Minibinder designs against a Nostocales DUF4384 domain-containing protein

A tryptophan on one of the target's strands was the landmark of this site, with phenylalanines, prolines and a methionine for hydrophobic company and several acidic side chains nearby. The target was a DUF4384 domain-containing protein from Nostocales, possibly a single domain of it, and the binder was a helical minibinder of 64 residues. All structures and binding outcomes here were computed rather than measured.

Target sequence: MNQRSIIASPEGISRAKAALARQNFNQKIFAEKIGFAYSTVNNFFTGKPIYRTKFEEICKFLDLDWQDIVAQSVEEETENLTPLDKLWQQLQTLGSPTEKMGVVLVKEKTLGWNWQTPNPYEKSVRVGNCIQFEVNFDNPGYLLLLQKDTSGEVWCFCPSCFASQPYLNAGKTILPQEGSSMRAFPIEGTPGQEEILAVVTKTMPGLDWLPQESDNPLQLEASHLSRLLEYINQTGEYQVLYTQYMITE

Starting binder: SILEVLAAAFDRGMSFDEGVEILRYFLRNSSPEEFRRLKAELFFIHRDKSRDRRRREERERRRQ

Backbone model:
Amino acid sequence: MNQRSIIASPEGISRAKAALARQNFNQKIFAEKIGFAYSTVNNFFTGKPIYRTKFEEICKFLDLDWQDIVAQSVEEETENLTPLDKLWQQLQTLGSPTEKMGVVLVKEKTLGWNWQTPNPYEKSVRVGNCIQFEVNFDNPGYLLLLQKDTSGEVWCFCPSCFASQPYLNAGKTILPQEGSSMRAFPIEGTPGQEEILAVVTKTMPGLDWLPQESDNPLQLEASHLSRLLEYINQTGEYQVLYTQYMITE
Amino acid sequence: SILEVLAAAFDRGMSFDEGVEILRYFLRNSSPEEFRRLKAELFFIHRDKSRDRRRREERERRRQ
């Protein structure tokens, strides 16, 4: 009787909650419908272990593939770091976490949020929210802004069609920049952590892959990050800053 | 809508460039600003659908 317990990933939980909401169930009603104890259903939706057979039945009821919902084991995640992931981590070790950049929700119809309040940036946003990204420079400089999304893909958002003026003055800059075709970024995709990394230099980096100002964000491969690390190691005038936020359902 | 049609095509493997050309034709009588706005929205749609398709393909390989 070897029943293994498995857990849902953070992104899997958010997908399952959305599926539950689409059926107009709360967890208590859902537990009654599927014939499971409420604690089993609650454990599924809070990322606690449940038996695989029950995990699979919950996903089947919600019309989800359980293999998309299950968390990978910690051992497998550690051993499966891609070259891209390793290079991203190397970039982070050259820099520091910062509170001088982050996400702001747009259209503050909900309680208390406005541009005039000196609040910390959002630690969490929901799929369907719209956001702006703020960056604060002490001195003028060139911004290379990279995003590692919830699927582990890396994107260059500055320069891009959302940030056509990568040379920034001291002070606050907001992305998408003025003149962009969008005034805010949609929060989309799968739930999970997104990471943002800024490389700040005094002049344009000598990188042959830098996007043109009219281009969509460039998806970066390991070779792009390798070239960036080589550039950084050759220059003495750079700063690396990073932050992150959670995307939820 | 045109974005919903293109989203389904991306899910089936259409490239972003192909989607942009279809959008350009659909909006050929619209302002350049409207085309740029929808193209920017299409970028996010394409990224989302490409990730979904890759996840399904990885799962199918694991089952074989």
């Amino acid at each position: 009787m070897n029943q293994r317990s498995i857990i849902a990933s953070p992104e899997g939980i958010s997908r399952a909650k959305a599926a539950l909401a689409r059926q107009n169930f709360n967890q208590k009603i859902f537990a009654e419908k599927i014939g499971f104890a409420y604690s089993t259903v609650n454990n599924f939706f809070t990322g606690k272990p449940i038996y695989r057979t029950k995990f699979e039945e919950i996903c089947k009821f919600l019309d989800l593939d359980w293999q998309d919902i299950v968390a990978q084991s910690v051992e497998e995640e550690t051993e499966n770091l891609t070259p891209l992931d390793k290079l991203w981590q190397q970039l982070q070790t050259l820099g520091s976490p910062t509170e001088k950049m982050g996400v702001v929700l747009v259209k503050e119809k909900t309680l208390g949020w406005n541009w005039q309040t000196p609040n910390p940036y959002e630690k969490s946003v929901r799929v369907g929210n719209c956001i702006q990204f703020e960056v604060n420079f002490d001195n003028p400089g060139y911004l290379l802004l990279l995003q590692k999304d919830t699927s582990g893909e890396v994107w260059c958002f500055c320069p891009s069609c959302f940030a056509s003026q990568p040379y920034l003055n001291a002070g606050k800059t907001i992305l998408p920049q003025e003149g962009s075709s969008m005034r805010a970024f949609p929060i989309e995709g799968t739930p999970g952590q997104e990471e943002i990394l800024a490389v700040v230099t005094k002049t344009m980096p000598g990188l042959d892959w830098l996007p043109q100002e009219s281009d969509n964000p460039l998806q970066l491969e390991a070779s792009h990050l390798s070239r960036l690390l080589e550039y950084i190691n050759q220059t003495g005038e750079y700063q690396v800053l990073y932050t992150q936020y959670m995307i939820t359902e | 809508s045109i974005l919903e049609v293109l989203a389904a095509a991306f899910d089936r493997g259409m490239s972003f460039d192909e989607g942009v050309e279809i959008l350009r034709y659909f909006l050929r009588n619209s302002s350049p600003e409207e085309f740029r706005r929808l193209k920017a929205e299409l970028f996010f749609i394409h990224r989302d659908k490409s990730r979904d398709r890759r996840r399904r393909e990885e799962r199918e390989r694991r089952r074989q």

Residues numbered up to 64 below belong to the binder, and higher numbers belong to the target. In the starting model, the binder worked mainly through helix 3. A40 lay against target F162 and M182, while F43 met the tryptophan, W155, along with N216 and P217. F44 sat among target F157, F162, M182, F185, P186 and E188, and R47 rested on W155 while hydrogen bonding to Q147. Further along, D48 lay near target E188, and salt bridges joined R51 to D149 and E188, R54 to E153, and R59 to D65 and D68. From helix 2, F16 reached target N216.

1. The A40→Q design was predicted to be an improved binder. The alanine in helix 3 had offered only a methyl group to target F162 and M182. Glutamine kept those contacts, reached C161, and hydrogen bonded to S180 and to the backbone of C161, S181 and M182. Elsewhere, binder R51 lost touch with target S151. An amide can both donate and accept hydrogen bonds, which probably suited the available backbone groups of these loops, at least in this parent. The design became the parent, meaning the best so far and the basis for further substitutions.

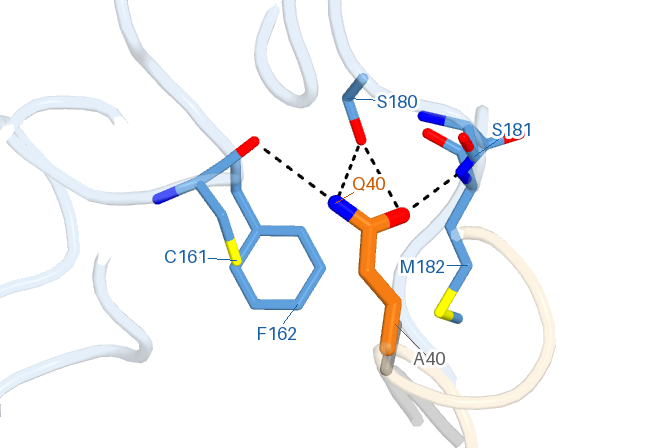
A40→Q beside target C161, F162, S180, S181 and M182, with the old side chain in gray, the new one in orange and target residues in blue. Throughout, dashed lines are the polar contacts of just the one model drawn; the discussion ignores those that don't recur across predictions.

2. Predicted affinity for Q40→M/F44→L/R47→H went down. In the parent, Q40 had bonded to the target loops, F44 had filled the hydrophobic patch around F157 and F185, and R47 had engaged Q147, W155 and, by now, E188. The binder was modelled in a different pose, where none of the replacements held a steady contact. Losing an amide, an aromatic ring and a long cation together plausibly unseated helix 3, though the cost could not be divided among them. The parent was kept.

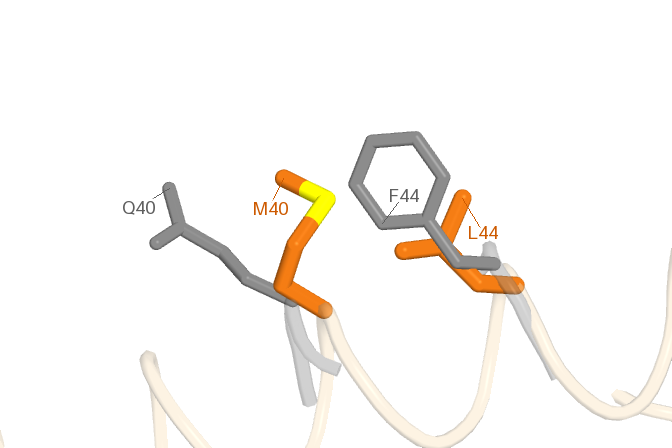
Q40→M and F44→L, with the old binder laid onto the new pose and no target residue close enough to draw.

3. R47→K/R54→Q greatly worsened modelled binding. R47 had combined a hydrogen bond to target Q147, contact with W155 and a salt bridge to E188, while R54 had paired with E153. The pose changed, and neither new residue found a lasting partner. Lysine keeps the charge but lacks arginine's flat guanidinium group, which can lie against a ring while donating hydrogen bonds. That difference may have mattered, as may the charge lost at position 54. Neither substitution was carried forward.

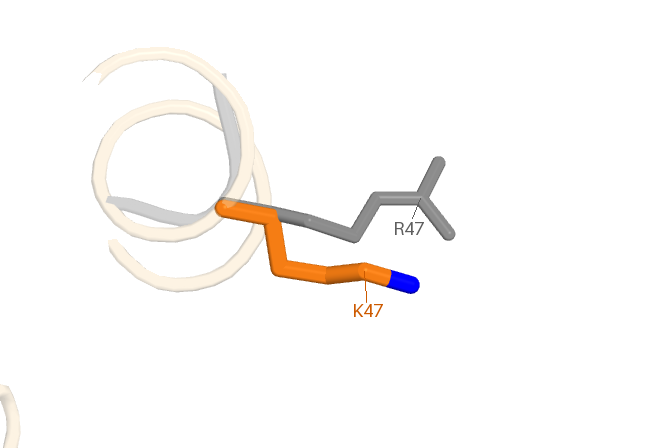
R47→K, with the old binder laid onto the new pose and no target residue near enough to show.

4. R47→L yielded a binder predicted to grip the target far less firmly than the parent did. The links from position 47 to target Q147, W155 and E188 disappeared, and the binder settled in another pose. Leucine could in principle sit against a tryptophan, but it has nothing to offer a glutamine's amide or a carboxylate. As a lone substitution, it showed that the prediction depended heavily on R47, probably because arginine served aromatic and polar neighbours at once. The parent stood.

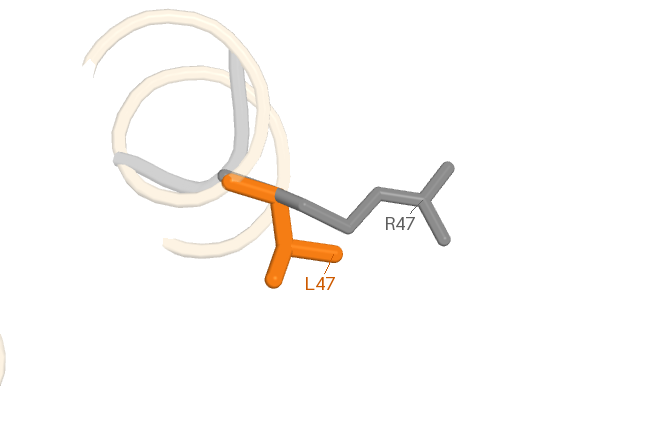
R47→L, with the old binder overlaid on the new pose and no target residue within drawing range.

5. Computed against the parent, D48→Q came out about flat for binding. The aspartate in helix 3 had been close to target E188, another negative charge. Glutamine removed that pairing and hydrogen bonded to the backbone of target G189. Both changes looked chemically favorable, so the contacts did not explain the lack of a gain. D48 was retained.

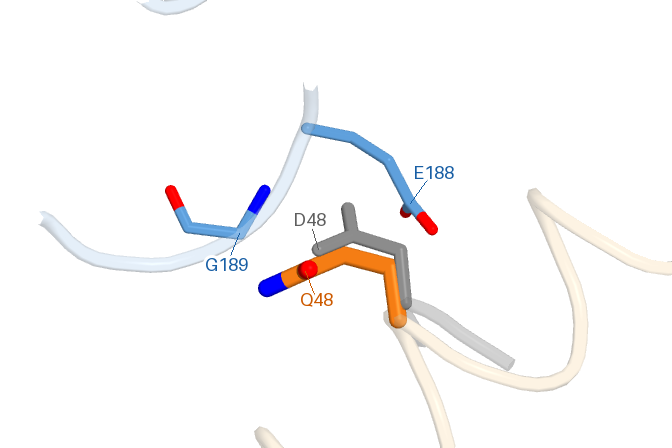
D48→Q with target E188 and G189.

6. The predicted verdict on R51→L/E58→R was an impaired binder. R51 had lain against target D149 and formed a salt bridge with it, whereas leucine met only S151. Position 58 made no steady contact in either form. Elsewhere, binder D48 gained a hydrogen bond to the G189 backbone, but Q40 lost its bond to C161, and both F44 and R47 let go of E188. Removing a cation from this acidic part of the target was the likeliest cause, although R51→L was not tested alone. The design was set aside.

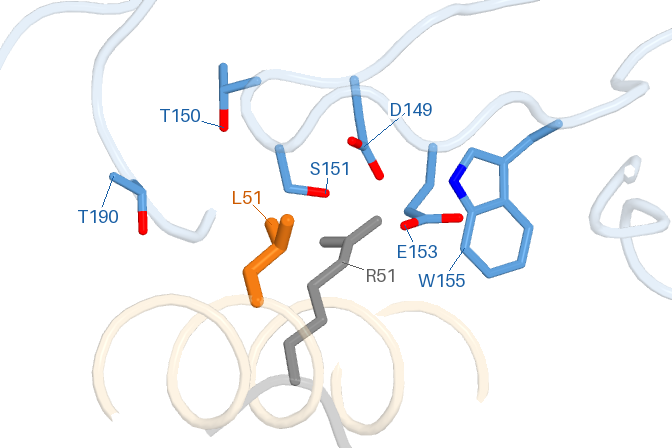
R51→L among target D149, T150, S151, E153, W155 and T190.

7. Predicted affinity for E33→R/R59→K stayed about the same. Position 33 only grazed target S181, whichever charge it carried. R59 no longer held its starting salt bridges in this parent, and lysine found no partner either. Binder D48 gained contact with target E188 and a hydrogen bond to the G189 backbone, while R47 lost its salt bridge to E188. The level result suggested that both substituted positions were peripheral, and that the value of R47 went beyond that salt bridge. The parent was unchanged.

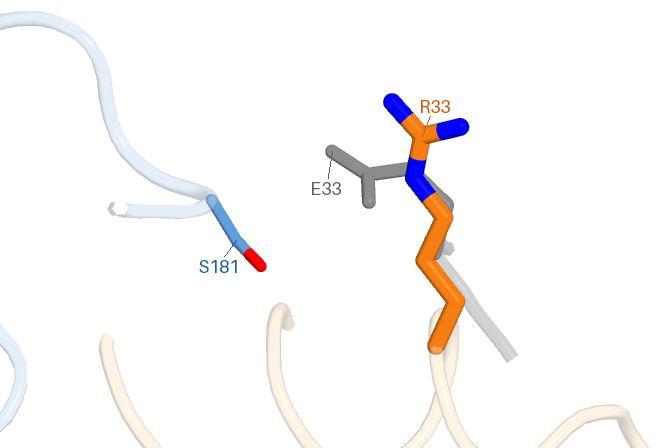
E33→R near target S181.

8. F16→Y/R36→E/F43→W improved modelled binding. Tryptophan at position 43 kept the phenylalanine's contacts with target W155, N216 and P217 and extended to F157 and F162. In helix 2, Y16 only brushed N216, where F16 had rested against it, and position 36 remained at the fringe of S181. Binder R51 also gained contact with target E153, while Q40 lost its bond to the C161 backbone. Broader coverage of the aromatic surface by the indole ring was a plausible explanation, but no design isolated it. All three substitutions passed into the new parent.

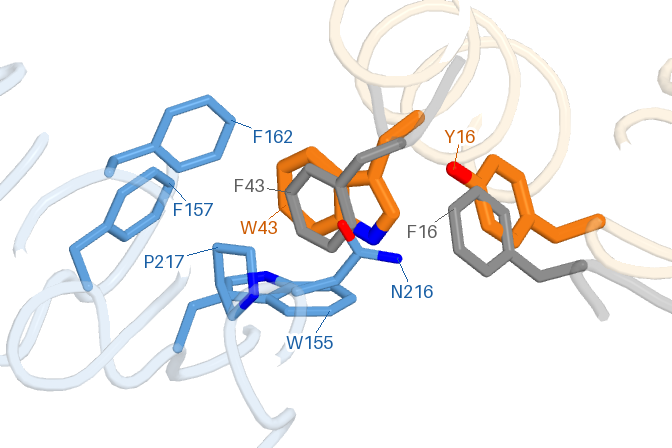
F43→W and F16→Y with target W155, F157, F162, N216 and P217.

9. Q40→A yielded a binder expected to hold the target about as firmly as the parent. Restoring alanine removed the hydrogen bonds to target S180 and the backbone of S181 and M182, but preserved contact with F162 and M182. The backbone of binder E36 gained a hydrogen bond to S181 and R59 met target Q67, while R37 and E41 lost contact with S181 and M182, respectively. The glutamine that had helped in design 1 was therefore dispensable here, perhaps because the new backbone bond or the larger W43 compensated. With no gain from the reversal, Q40 stayed.

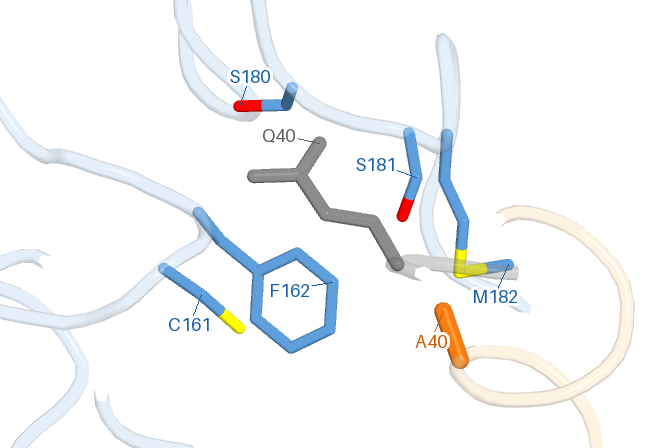
Q40→A with target C161, F162, S180, S181 and M182.

10. The computed outcome of P32→E/R37→L, relative to the parent, was positive for binding. R37 had touched target S181, and leucine kept that contact while adding M182, a natural partner for a nonpolar side chain. Position 32, early in helix 3, had no steady contact before or after, though replacing proline could have altered how the helix began. The gain might have come from either effect or both, and the pair was carried forward in the new parent.

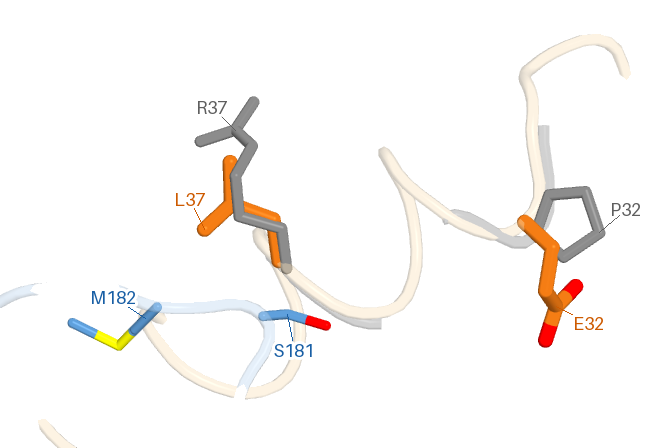
R37→L and P32→E with target S181 and M182.

11. The R61→G design was predicted to be a roughly equivalent binder. This position lay near the far end of helix 3, and neither arginine nor glycine engaged the target steadily. Glycine tends to loosen a helix, but any fraying here was presumably too remote from the interface to matter. The substitution was not kept.

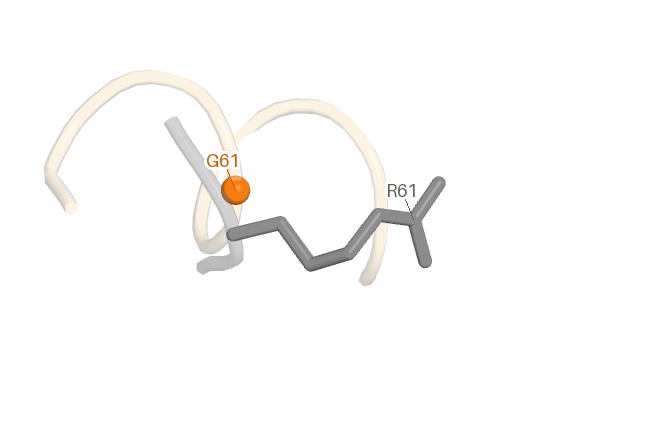
R61→G, with no target residue close enough to draw.

12. Predicted affinity for Q40→L/F44→W fell sharply. Leucine still lay against target F162, S181 and M182 but could not reproduce glutamine's hydrogen bonds. W44 retained F157, F162, F185 and P186 and bonded to the P186 backbone, yet lost M182 and E188. Neighbouring binder W43 also came away from F157. Since design 9 had shed the Q40 hydrogen bonds at no evident cost, their loss alone seemed an unlikely cause. Tryptophan may have been too large for the space at position 44, or branched leucine may have fitted poorly against the loop. The parent was retained.

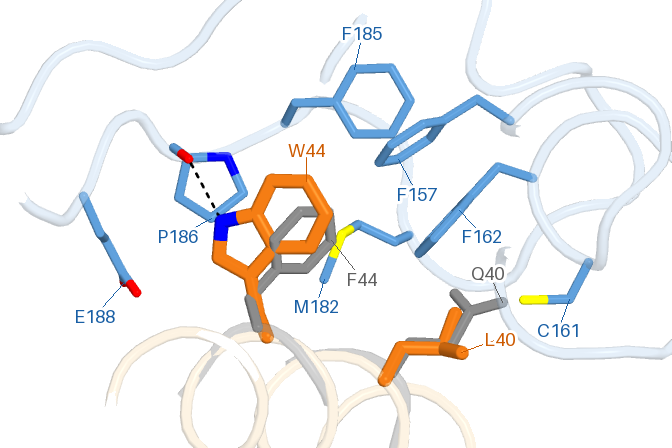
F44→W and Q40→L among target F157, C161, F162, M182, F185, P186 and E188.

13. D48→S/R62→G left modelled binding essentially alone. Serine removed the negative charge near target E188 and made only glancing contact with it, while position 62 had no stable partner in either form. Together with design 5, this suggested that any repulsion between D48 and E188 cost little, possibly because solvent screened it. Neither substitution was adopted.

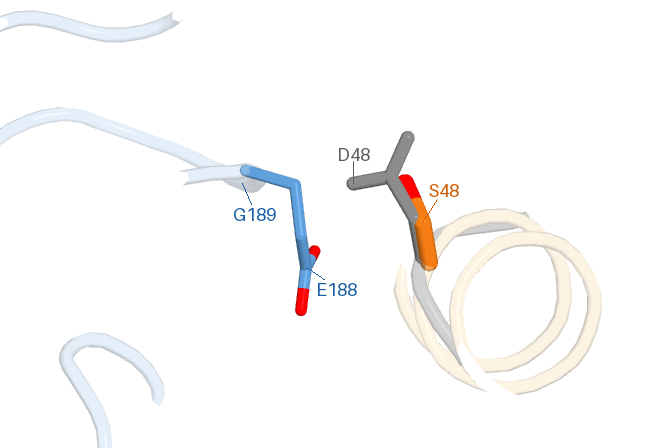
D48→S with target E188 and G189.

14. E41→Q gave a binder predicted to grip about as firmly as the parent. Both side chains rested against target M182, and the only contact gained was between binder D48 and target E188. Glutamate and glutamine are nearly the same shape, so the contact with methionine probably owed little to charge. E41 remained.

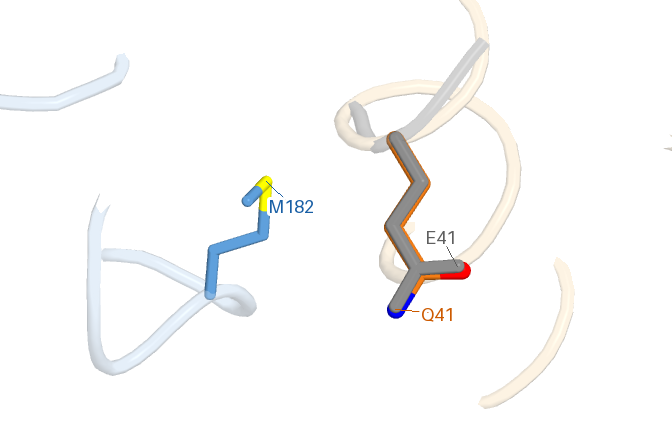
E41→Q beside target M182.

15. Computed against the parent, R47→L/R55→K was strongly negative for binding. R47 gave up target Q147, W155 and E188, and R55 gave up a hydrogen bond to T190. The binder took a different pose, with neither replacement steadily engaged. Design 4 had shown a similarly large loss from R47→L alone, so that substitution probably sufficed here too, despite the intervening gains. The effect of R55→K could not be separated, and the parent was kept.

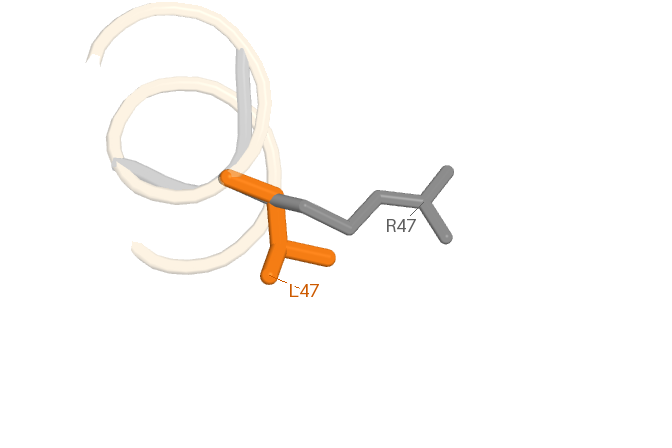
R47→L, with the old binder superposed on the new pose and no target residue close enough to appear.

The best binder overall was design 10, which differed from the start by F16→Y/P32→E/R36→E/R37→L/A40→Q/F43→W. Its predicted binding was far better than that of the starting binder, and its interface was modelled with confidence.

Final binder: SILEVLAAAFDRGMSYDEGVEILRYFLRNSSEEEFELLKQELWFIHRDKSRDRRRREERERRRQ

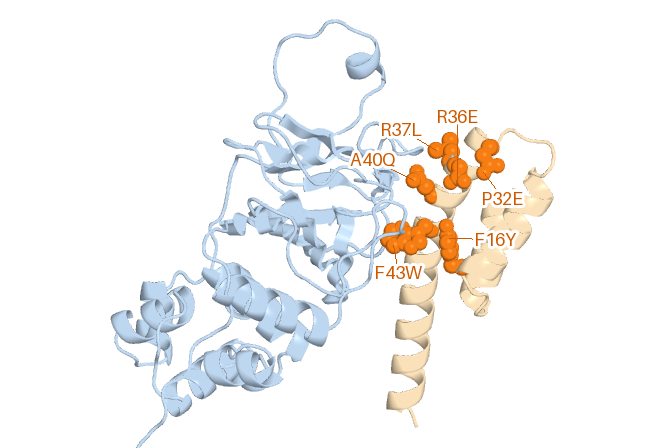
The whole final complex, with the target in pale blue, the binder in pale orange and the side chains that differ from the start as orange spheres.

Against this target, the predictions favored a helix that presented aromatic rings to the hydrophobic patch and arginines to the acidic residues beside it. The clearest preference was for arginine at binder position 47, against target W155, Q147 and E188, since every design that replaced it changed pose and lost predicted binding. Tryptophan at 43 and phenylalanine at 44 covered the aromatic surface, and leucine at 37 met target M182, although the evidence for each came from combined substitutions. Arginines at 51 and 54 matched target D149 and E153, with the same caveat. At position 40, glutamine helped early and alanine served about equally well later.

The predictions disfavored leucine at 47, combinations that put lysine or histidine there, and combinations that removed the charge at 51 or 54. They also disfavored resizing F44 while placing a larger nonpolar residue than alanine at 40. Neutralizing position 41 or 48 made little predicted difference, as did the substitutions tried at 33, 59, 61 and 62.